# Editing a nanobody against the ribonuclease P protein

The starting design was a 124-residue nanobody (VHH) modelled against the protein component of ribonuclease P from Micrococcales, possibly one domain of it. All structures and outcomes here were computed, and none came from measurement.

Target sequence: MVVVQMRTHSMTDPGPTRVGFVVSKAVGDAVTRNRVKRILRHAVAARLSQIGEGQDIVIRALPSASHGVSTTGSRRLRAEVDTLLDRVCESSPSRPSPLVSR

Starting nanobody: QVQLQESGGGLVQAGGSLKLSCTASGLVSKLDIMGWFRQIARKKREFVASINIRSGRINYLDSVKGRFIISRDDAKNTLYLQMNSLKPEDTAVYYCAAIEYRYGPDSDSFILYWGQGTQVTVSS

The predicted pose of the binder on its target:
């Protein structure tokens, strides 16, 4: 349902880490896209301990992410994000409490 | 941009207390979340506590609940961590962190800021 890409900043100008969530109109209407964005934000915020400094991380929702707005679908979407972040960042065995909430 | 600076670390005996500070400077009015993480030697960084600046909602790592108290002075843009009943297992470098959210029509993002860290050492 998602693709995760990460790039490391230049050593001469590392800057803060930035995380982007791209959810195009192909995913659904505005309500669906906003819910998908929220699920992705919370999934990443729960794993900030794995995210260092000086990185650009992009999480792009594929059209099938529209299935992630249901209760079952949202659990599967969060699990996919967790798996992909583990692969990109080298996994942590424990998940901290969320830093972020709306 | 935002800069975070921690202070207040040091050496303390088990059962003692320390209060950490994190002062934010720059475009601080845009911050949405602030929190504390720690890195125990040879382990990965772990979440300790956070506060949502907008709602005031607070979260803690289970193992520090009841011993650590996060707070914020809005006028000083300073985040605090009062650490009580310290244990040798709490020995770590403590990092301040902050999040600024950005919202767009097709995308959302956030910016994650880290401080440089302050050492806390709890002797047995």
């Amino acid at each position: 349902m998602v693709v995760v890409q990460m790039r490391t900043h230049s050593m001469t100008d590392p800057g803060p880490t930035r995380v982007g969530f791209v959810v195009s109109k192909a995913v659904g209407d505005a309500v669906t896209r906003n819910r998908v964005k929220r699920i992705l934000r919370h999934a990443v915020a729960a794993r900030l301990s794995q995210i260092g400094e000086g990185q650009d991380i992009v999480i792009r929702a594929l059209p099938s992410a529209s299935h992630g707005v249901s209760t079952t679908g949202s659990r599967r979407l969060r699990a996919e994000v967790d798996t992909l972040l583990d692969r990109v960042c080298e996994s942590s065995p424990s998940r901290p409490s969320p830093l972020v909430s709306r | 941009q935002v800069q975070l600076q921690e202070s207040g670390g040091g050496l303390v005996q088990a059962g003692g207390s320390l209060k950490l500070s994190c002062t934010a400077s720059g475009l601080v009015s845009k911050l949405d979340i602030m929190g504390w993480f720690r890195q125990i030697a040879r382990k990965k960084r772990e979440f300790v506590a956070s506060i949502n600046i907008r709602s005031g909602r607070i979260n803690y790592l289970d193992s520090v609940k009841g011993r650590f108290i996060i707070s914020r002075d809005d006028a000083k843009n300073t985040l605090y961590l009062q650490m009580n009943s310290l244990k040798p297992e709490d020995t770590a470098v403590y990092y301040c962190a902050a999040i600024e959210y950005r919202y767009g029509p097709d995308s959302d993002s956030f910016i994650l800021y880290w401080g440089q860290g302050t050492q806390v050492t709890v002797s047995s």

Numbering runs sequentially along each chain, without an antibody scheme. The binder's CDR3 lay along a target strand, with D106, D108, F110 and L112 making backbone hydrogen bonds to the target's V23, F21, V19 and T17, respectively. Beside that strand, target helix residues offered positive charge (K37, R41) and a nonpolar surface (V44, L48). The binder's framework also took part, with F37 against target L48 and S49, and W114 against target I51, G52 and E53.

Edits always name binder residues. Each variant was built from and compared with the current lead, initially the starting design.

## 1. Y113→E

In CDR3, Y113 rested against the target's loop residue P16. Replacing it with glutamate was predicted to be strongly deleterious. E113 still reached P16, but a charged, flexible side chain is probably a poor substitute for an aromatic face against proline's nonpolar ring.

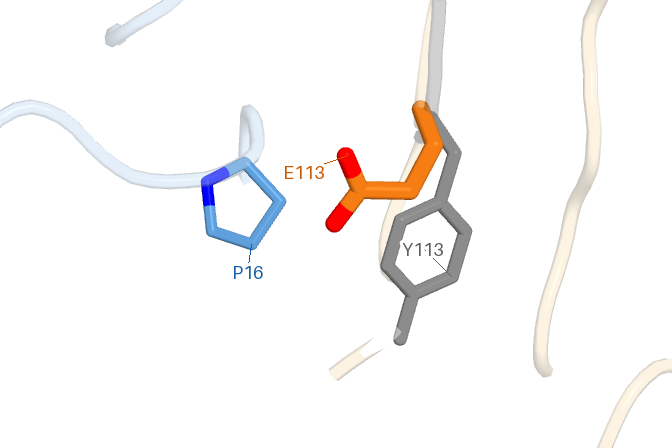
Y113→E beside target P16, with the old side chain in gray, the new one in orange and target residues in blue. These views use one predicted model apiece and draw its polar contacts as dashes; a bond that most other predictions lack is treated as absent in the text.

## 2. G35→D + S50→N

Neither G35 in CDR1 nor S50 in CDR2 had a steady contact with the target. The pair was predicted to be neutral. D35 only grazed target L48 and N50 found no lasting partner, so the added polar groups apparently had little to engage.

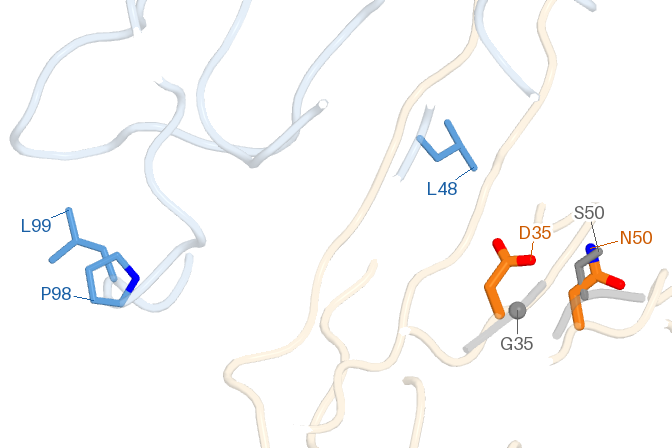
G35→D + S50→N, shown with target L48, P98 and L99.

## 3. D108→M + L112→F

Besides pairing with the target strand, D108 formed salt bridges with target K37 and R41, while L112 nestled against target L48 and I51. This variant underperformed badly in silico and could not be placed reliably on the target. Lost charge pairing or crowding by the new ring could be responsible, but this variant alone could not separate them.

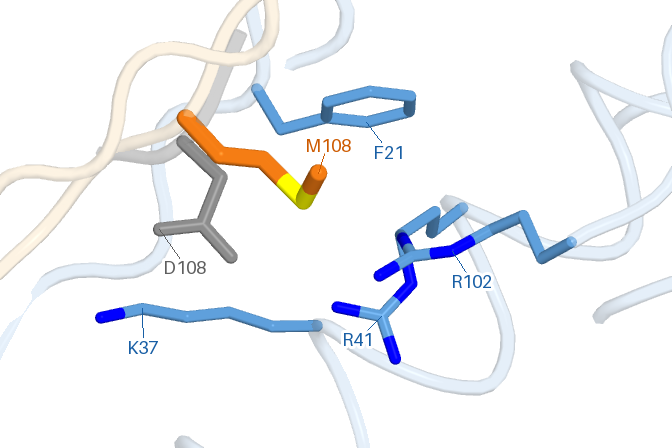
D108→M, shown with target F21, K37, R41 and R102.

## 4. N52→D + F110→Y

N52 in CDR2 had no regular target partner, whereas F110 in CDR3 sat among the target's V19, F21, V44 and L48. The prediction was strongly deleterious, with no trustworthy binding pose. A tyrosine hydroxyl might be costly in such nonpolar surroundings, although the new charge at 52 could also have contributed.

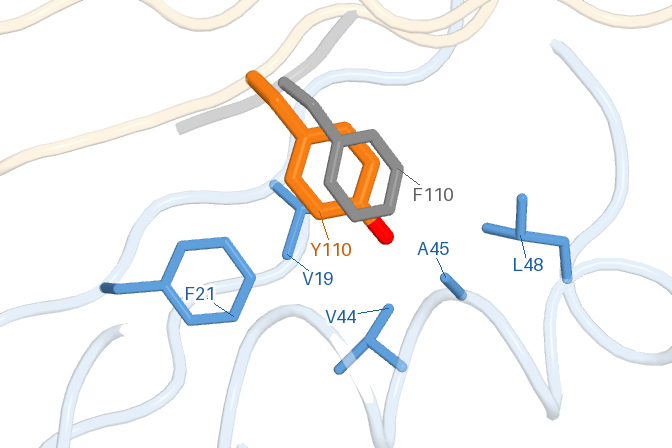
F110→Y among target V19, F21, V44, A45 and L48.

## 5. S107→M

S107 lay against V22 of the target strand. Methionine here was predicted to be neutral. It reached target G20 as well as V22, suggesting room for a longer side chain but little reward for the extra contact.

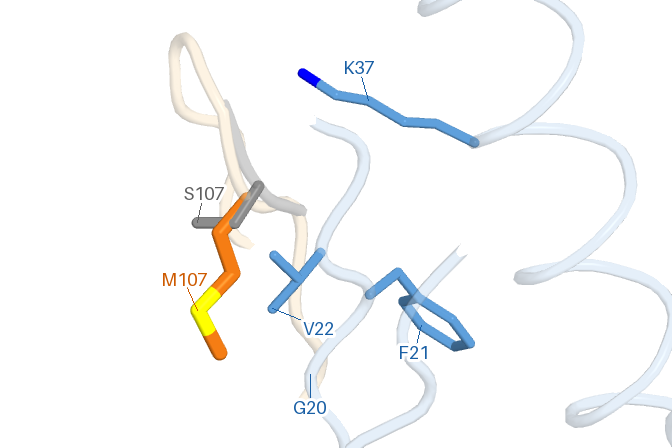
S107→M near target G20, F21, V22 and K37.

## 6. I33→V

I33 in CDR1 made no persistent contact with the target. Shortening it to valine left in silico performance about level. V33 stayed equally uninvolved, as might be expected of a conservative edit outside the contact surface.

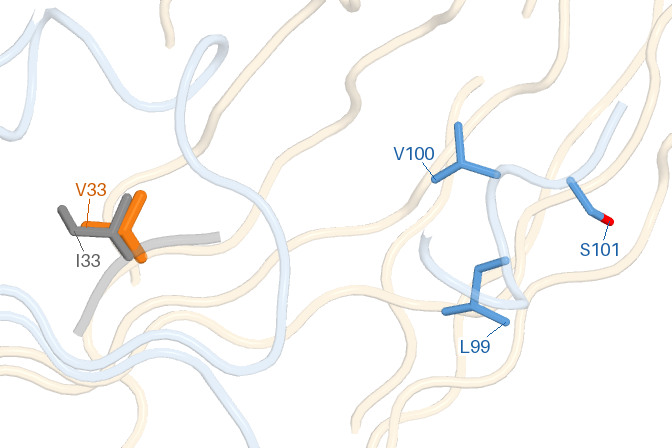
I33→V, shown with target L99, V100 and S101.

## 7. S109→P + F110→Y

S109 brushed target V19, G20 and F21, and its neighbor F110 occupied the nonpolar patch between strand and helix. Together the edits were predicted to be strongly deleterious, and the binding pose became uncertain. Proline lacks a backbone NH and could distort the paired strand. Tyrosine at 110 had now appeared in two poor variants, which made it suspect, but it was never tested alone.

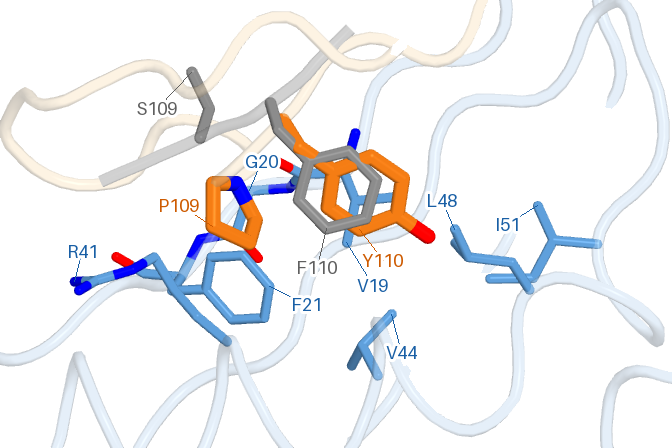
S109→P + F110→Y laid onto the earlier design's pose, with target V19, G20, F21, R41, V44, L48 and I51.

## 8. P105→I

P105 in CDR3 made only glancing contact with target K37. Isoleucine proved neutral in silico. The pose shifted and the backbone of I105 hydrogen-bonded to K37, an interaction that needs no particular side chain and brought no evident net gain.

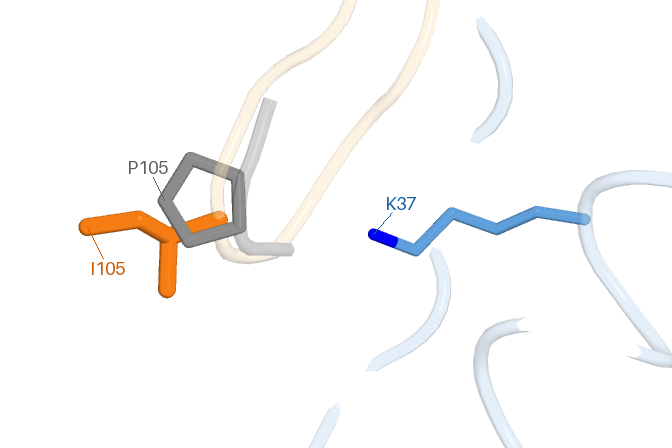
P105→I beside target K37.

## 9. S50→G

S50 in CDR2 had no stable hold on the target. Removing its side chain was predicted to be neutral. G50 just skimmed target L99, and the serine hydroxyl seemed dispensable.

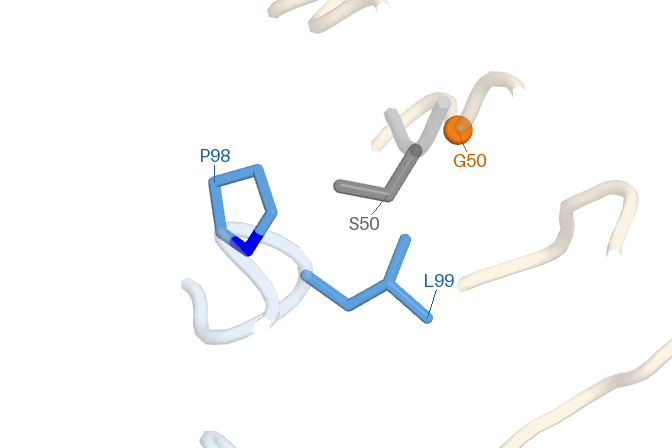
S50→G, shown with target P98 and L99.

## 10. L112→R

L112 bonded to target T17 through its backbone and leaned on target L48 and I51 with its side chain. The arginine variant underperformed by a wide margin in silico, yielding no dependable pose. A long, charged group was probably ill suited to a nonpolar site that leucine fitted compactly.

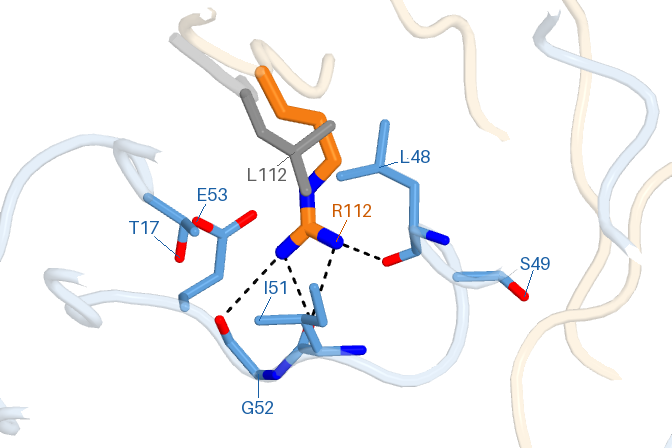
L112→R, shown with target T17, L48, S49, I51, G52 and E53.

## 11. I33→D + S107→T

I33 had no steady target partner, and S107 rested on target V22. This combination outperformed the current lead in silico, and both edits were carried forward.

D33 still made no lasting contact, while T107 lightly touched target F21, V22 and K37. Elsewhere, binder D108 gained packing against target R41, binder Y101 lost it, and binder L112 lost its packing on target L48. Threonine's branching may favor an extended strand, and aspartate may suit a positively charged target, but neither edit was isolated and the contacts gave no clear explanation.

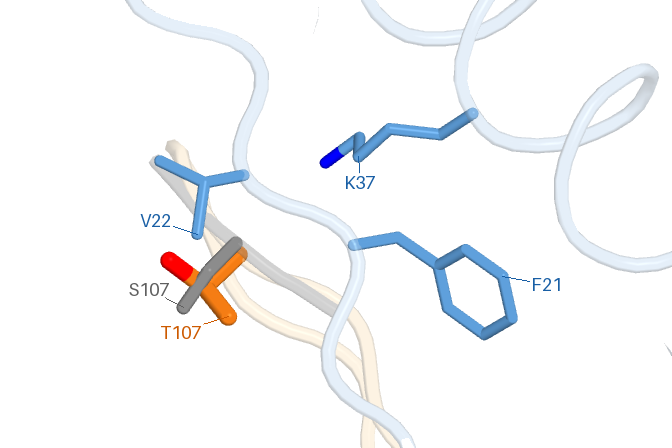
S107→T near target F21, V22 and K37.

## 12. S109→V

S109 skirted the target strand at V19, G20 and F21. Valine was predicted to be beneficial, and this variant became the current lead.

V109 made similarly light contacts, now including target R18. Binder F110 exchanged its packing on target V19 and L48 for R41, and binder W114 lost its packing on target G52. These changes do not readily explain the gain. Valine's preference for β-strands may have steadied this stretch of CDR3.

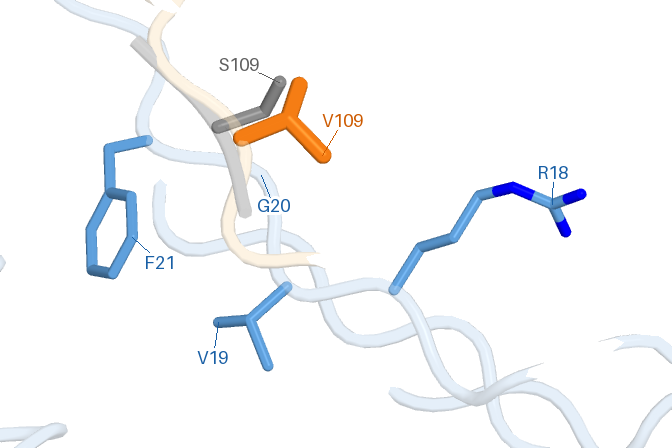
S109→V along target R18, V19, G20 and F21.

## 13. I111→F

In the current lead, I111 lay against target P16. The phenylalanine variant underperformed in silico, even though its ring reached target R18 as well as P16. Additional contact was evidently not enough, perhaps because branched isoleucine supported the strand shape better.

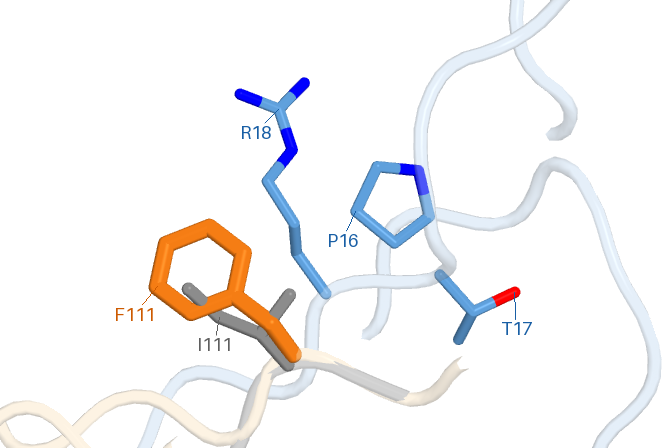
I111→F beside target P16, T17 and R18.

## 14. D108→M

D108 paired with the backbone of target F21, pressed against F21, K37 and R41, and formed salt bridges with the latter two. On its own, methionine was predicted to be strongly deleterious.

M108 retained the backbone bond and the packing but lost both salt bridges, and binder Y103 lost its packing on target R41. This pointed to the negative charge as aspartate's main contribution. The same edit might have sufficed to explain variant 3, leaving the effect of L112→F unknown.

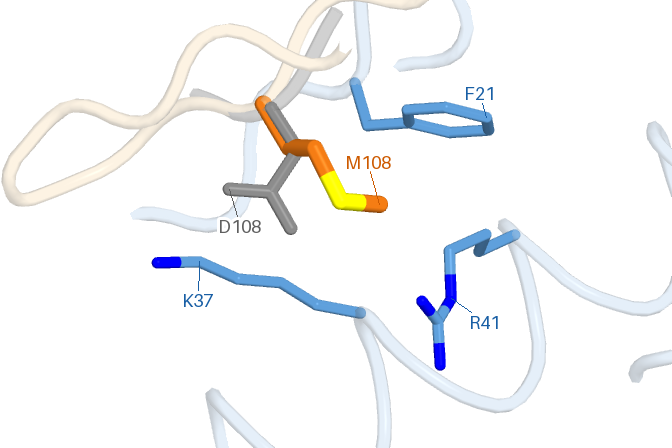
D108→M beside target F21, K37 and R41.

## 15. D108→W

The same aspartate, set between target F21 and the charged K37 and R41, was changed to tryptophan. Performance in silico fell sharply, and no reliable pose emerged. Aromatic rings can interact favorably with cations, but here a bulky, uncharged ring apparently could not stand in for the salt bridges.

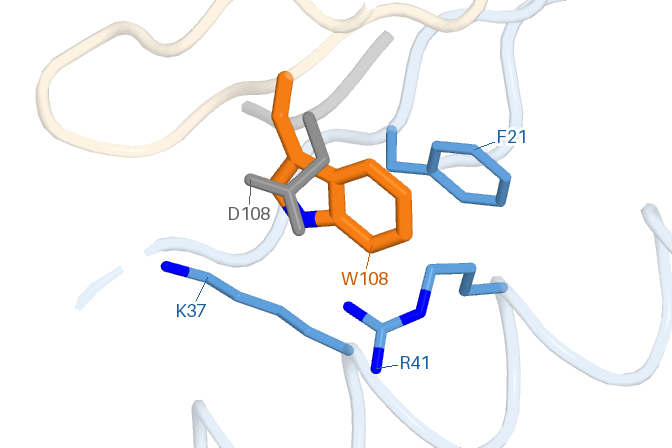
D108→W beside target F21, K37 and R41.

## 16. D106→E

D106 held target V23 through a hydrogen bond between their backbones. Lengthening it to glutamate was predicted to be neutral. E106 kept that bond, lay against target S24 and hydrogen-bonded to the backbone of target K25. The added contacts may have been offset by the cost of ordering a more flexible side chain.

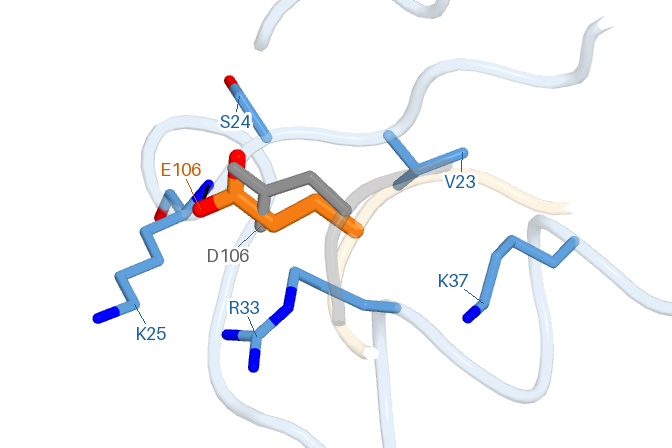
D106→E, shown with target V23, S24, K25, R33 and K37.

## 17. F110→M

By now F110 was packed against target F21, R41, V44 and A45, with its backbone bonded to target V19. Methionine outperformed it in silico and was kept in the current lead.

The pose shifted. M110 preserved the backbone bond and, giving up R41, contacted target V19, F21, V44, A45 and L48. Binder Y101 regained target R41, and binder W114 regained target G52. A flexible nonpolar side chain probably conformed to this patch better than a rigid ring, letting nearby residues settle too.

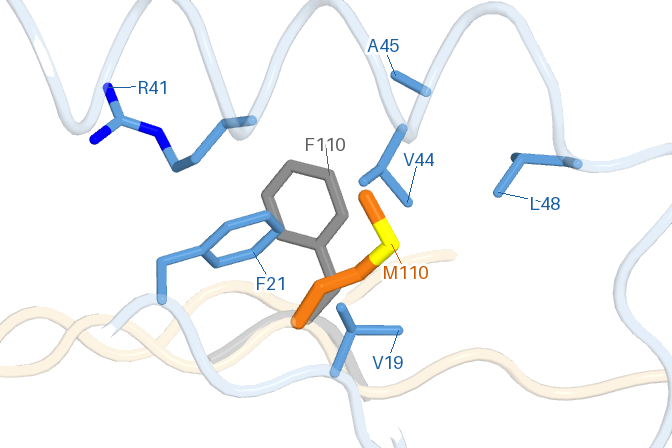
F110→M among target V19, F21, R41, V44, A45 and L48.

## 18. P105→S

In the current lead, the backbone of P105 hydrogen-bonded to target K37. Serine was predicted to be neutral. The pose moved, but S105 kept the bond. As with isoleucine earlier, the side chain here seemed to matter little.

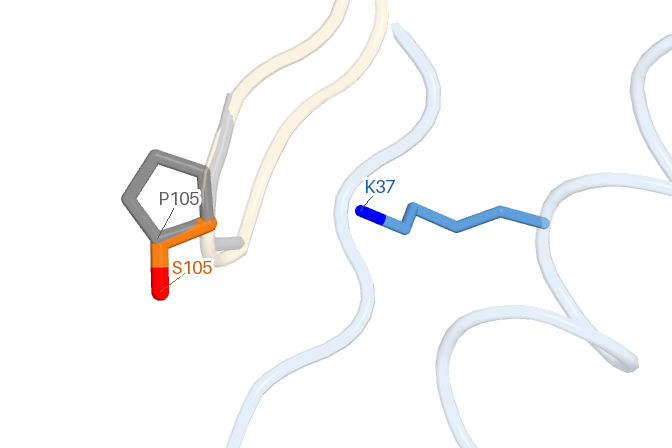
P105→S beside target K37.

## 19. Y113→W

Y113 still rested on target P16. With tryptophan, the variant performed about as well as the current lead in silico. W113 kept that contact, and neighboring binder W114 gained a hydrogen bond to the backbone of target G52. Set beside the glutamate result, this suggested that P16 favors an aromatic partner, with no advantage from a larger ring.

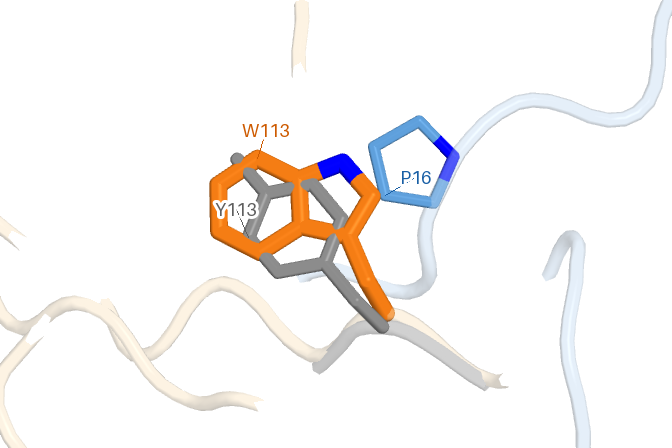
Y113→W beside target P16.

## The resulting design

The best design was variant 17, carrying I33→D + S107→T + S109→V + F110→M. It outperformed the starting design by a large margin in silico, and its interface was predicted with confidence.

Final nanobody: QVQLQESGGGLVQAGGSLKLSCTASGLVSKLDDMGWFRQIARKKREFVASINIRSGRINYLDSVKGRFIISRDDAKNTLYLQMNSLKPEDTAVYYCAAIEYRYGPDTDVMILYWGQGTQVTVSS

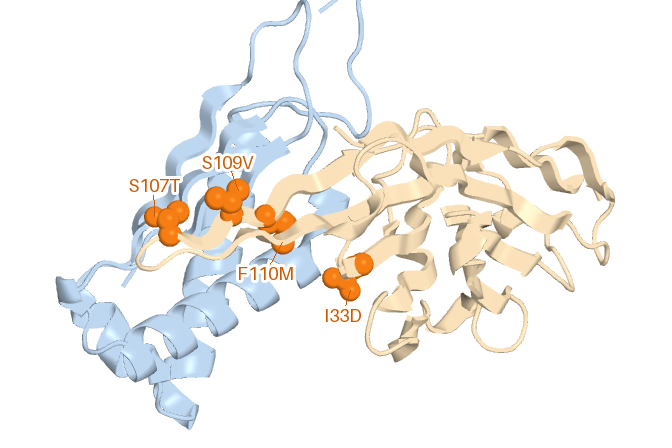
The whole final complex, with the target in pale blue, the binder in pale orange and side chains that differ from the start as orange spheres.

## What this target wants from a binder

The predictions favor a CDR3 that pairs with the target's backbone from T17 to V23 through binder positions 106, 108, 110 and 112. Along it, they favor aspartate at 108 to meet target K37 and R41, flexible nonpolar methionine at 110 between strand and helix, and leucine at 112 against target L48 and I51. Branched side chains suited 109 and 111, as did tyrosine or tryptophan at 113 against target P16. Threonine at 107 and aspartate at 33 were favored as a pair. Binder F37, I99, Y101, Y103 and W114 added contacts, but were never varied.

The predictions argue against uncharged replacements at 108, arginine at 112, glutamate at 113 and phenylalanine at 111. Proline at 109 and tyrosine at 110 warrant caution, though they appeared only in paired edits. Positions 35, 50, 105 and 106 tolerated the edits tried without benefit. Extra contacts alone did not reliably improve predicted binding, which seemed to depend more on matching charge, nonpolar fit and strand shape to each part of the target.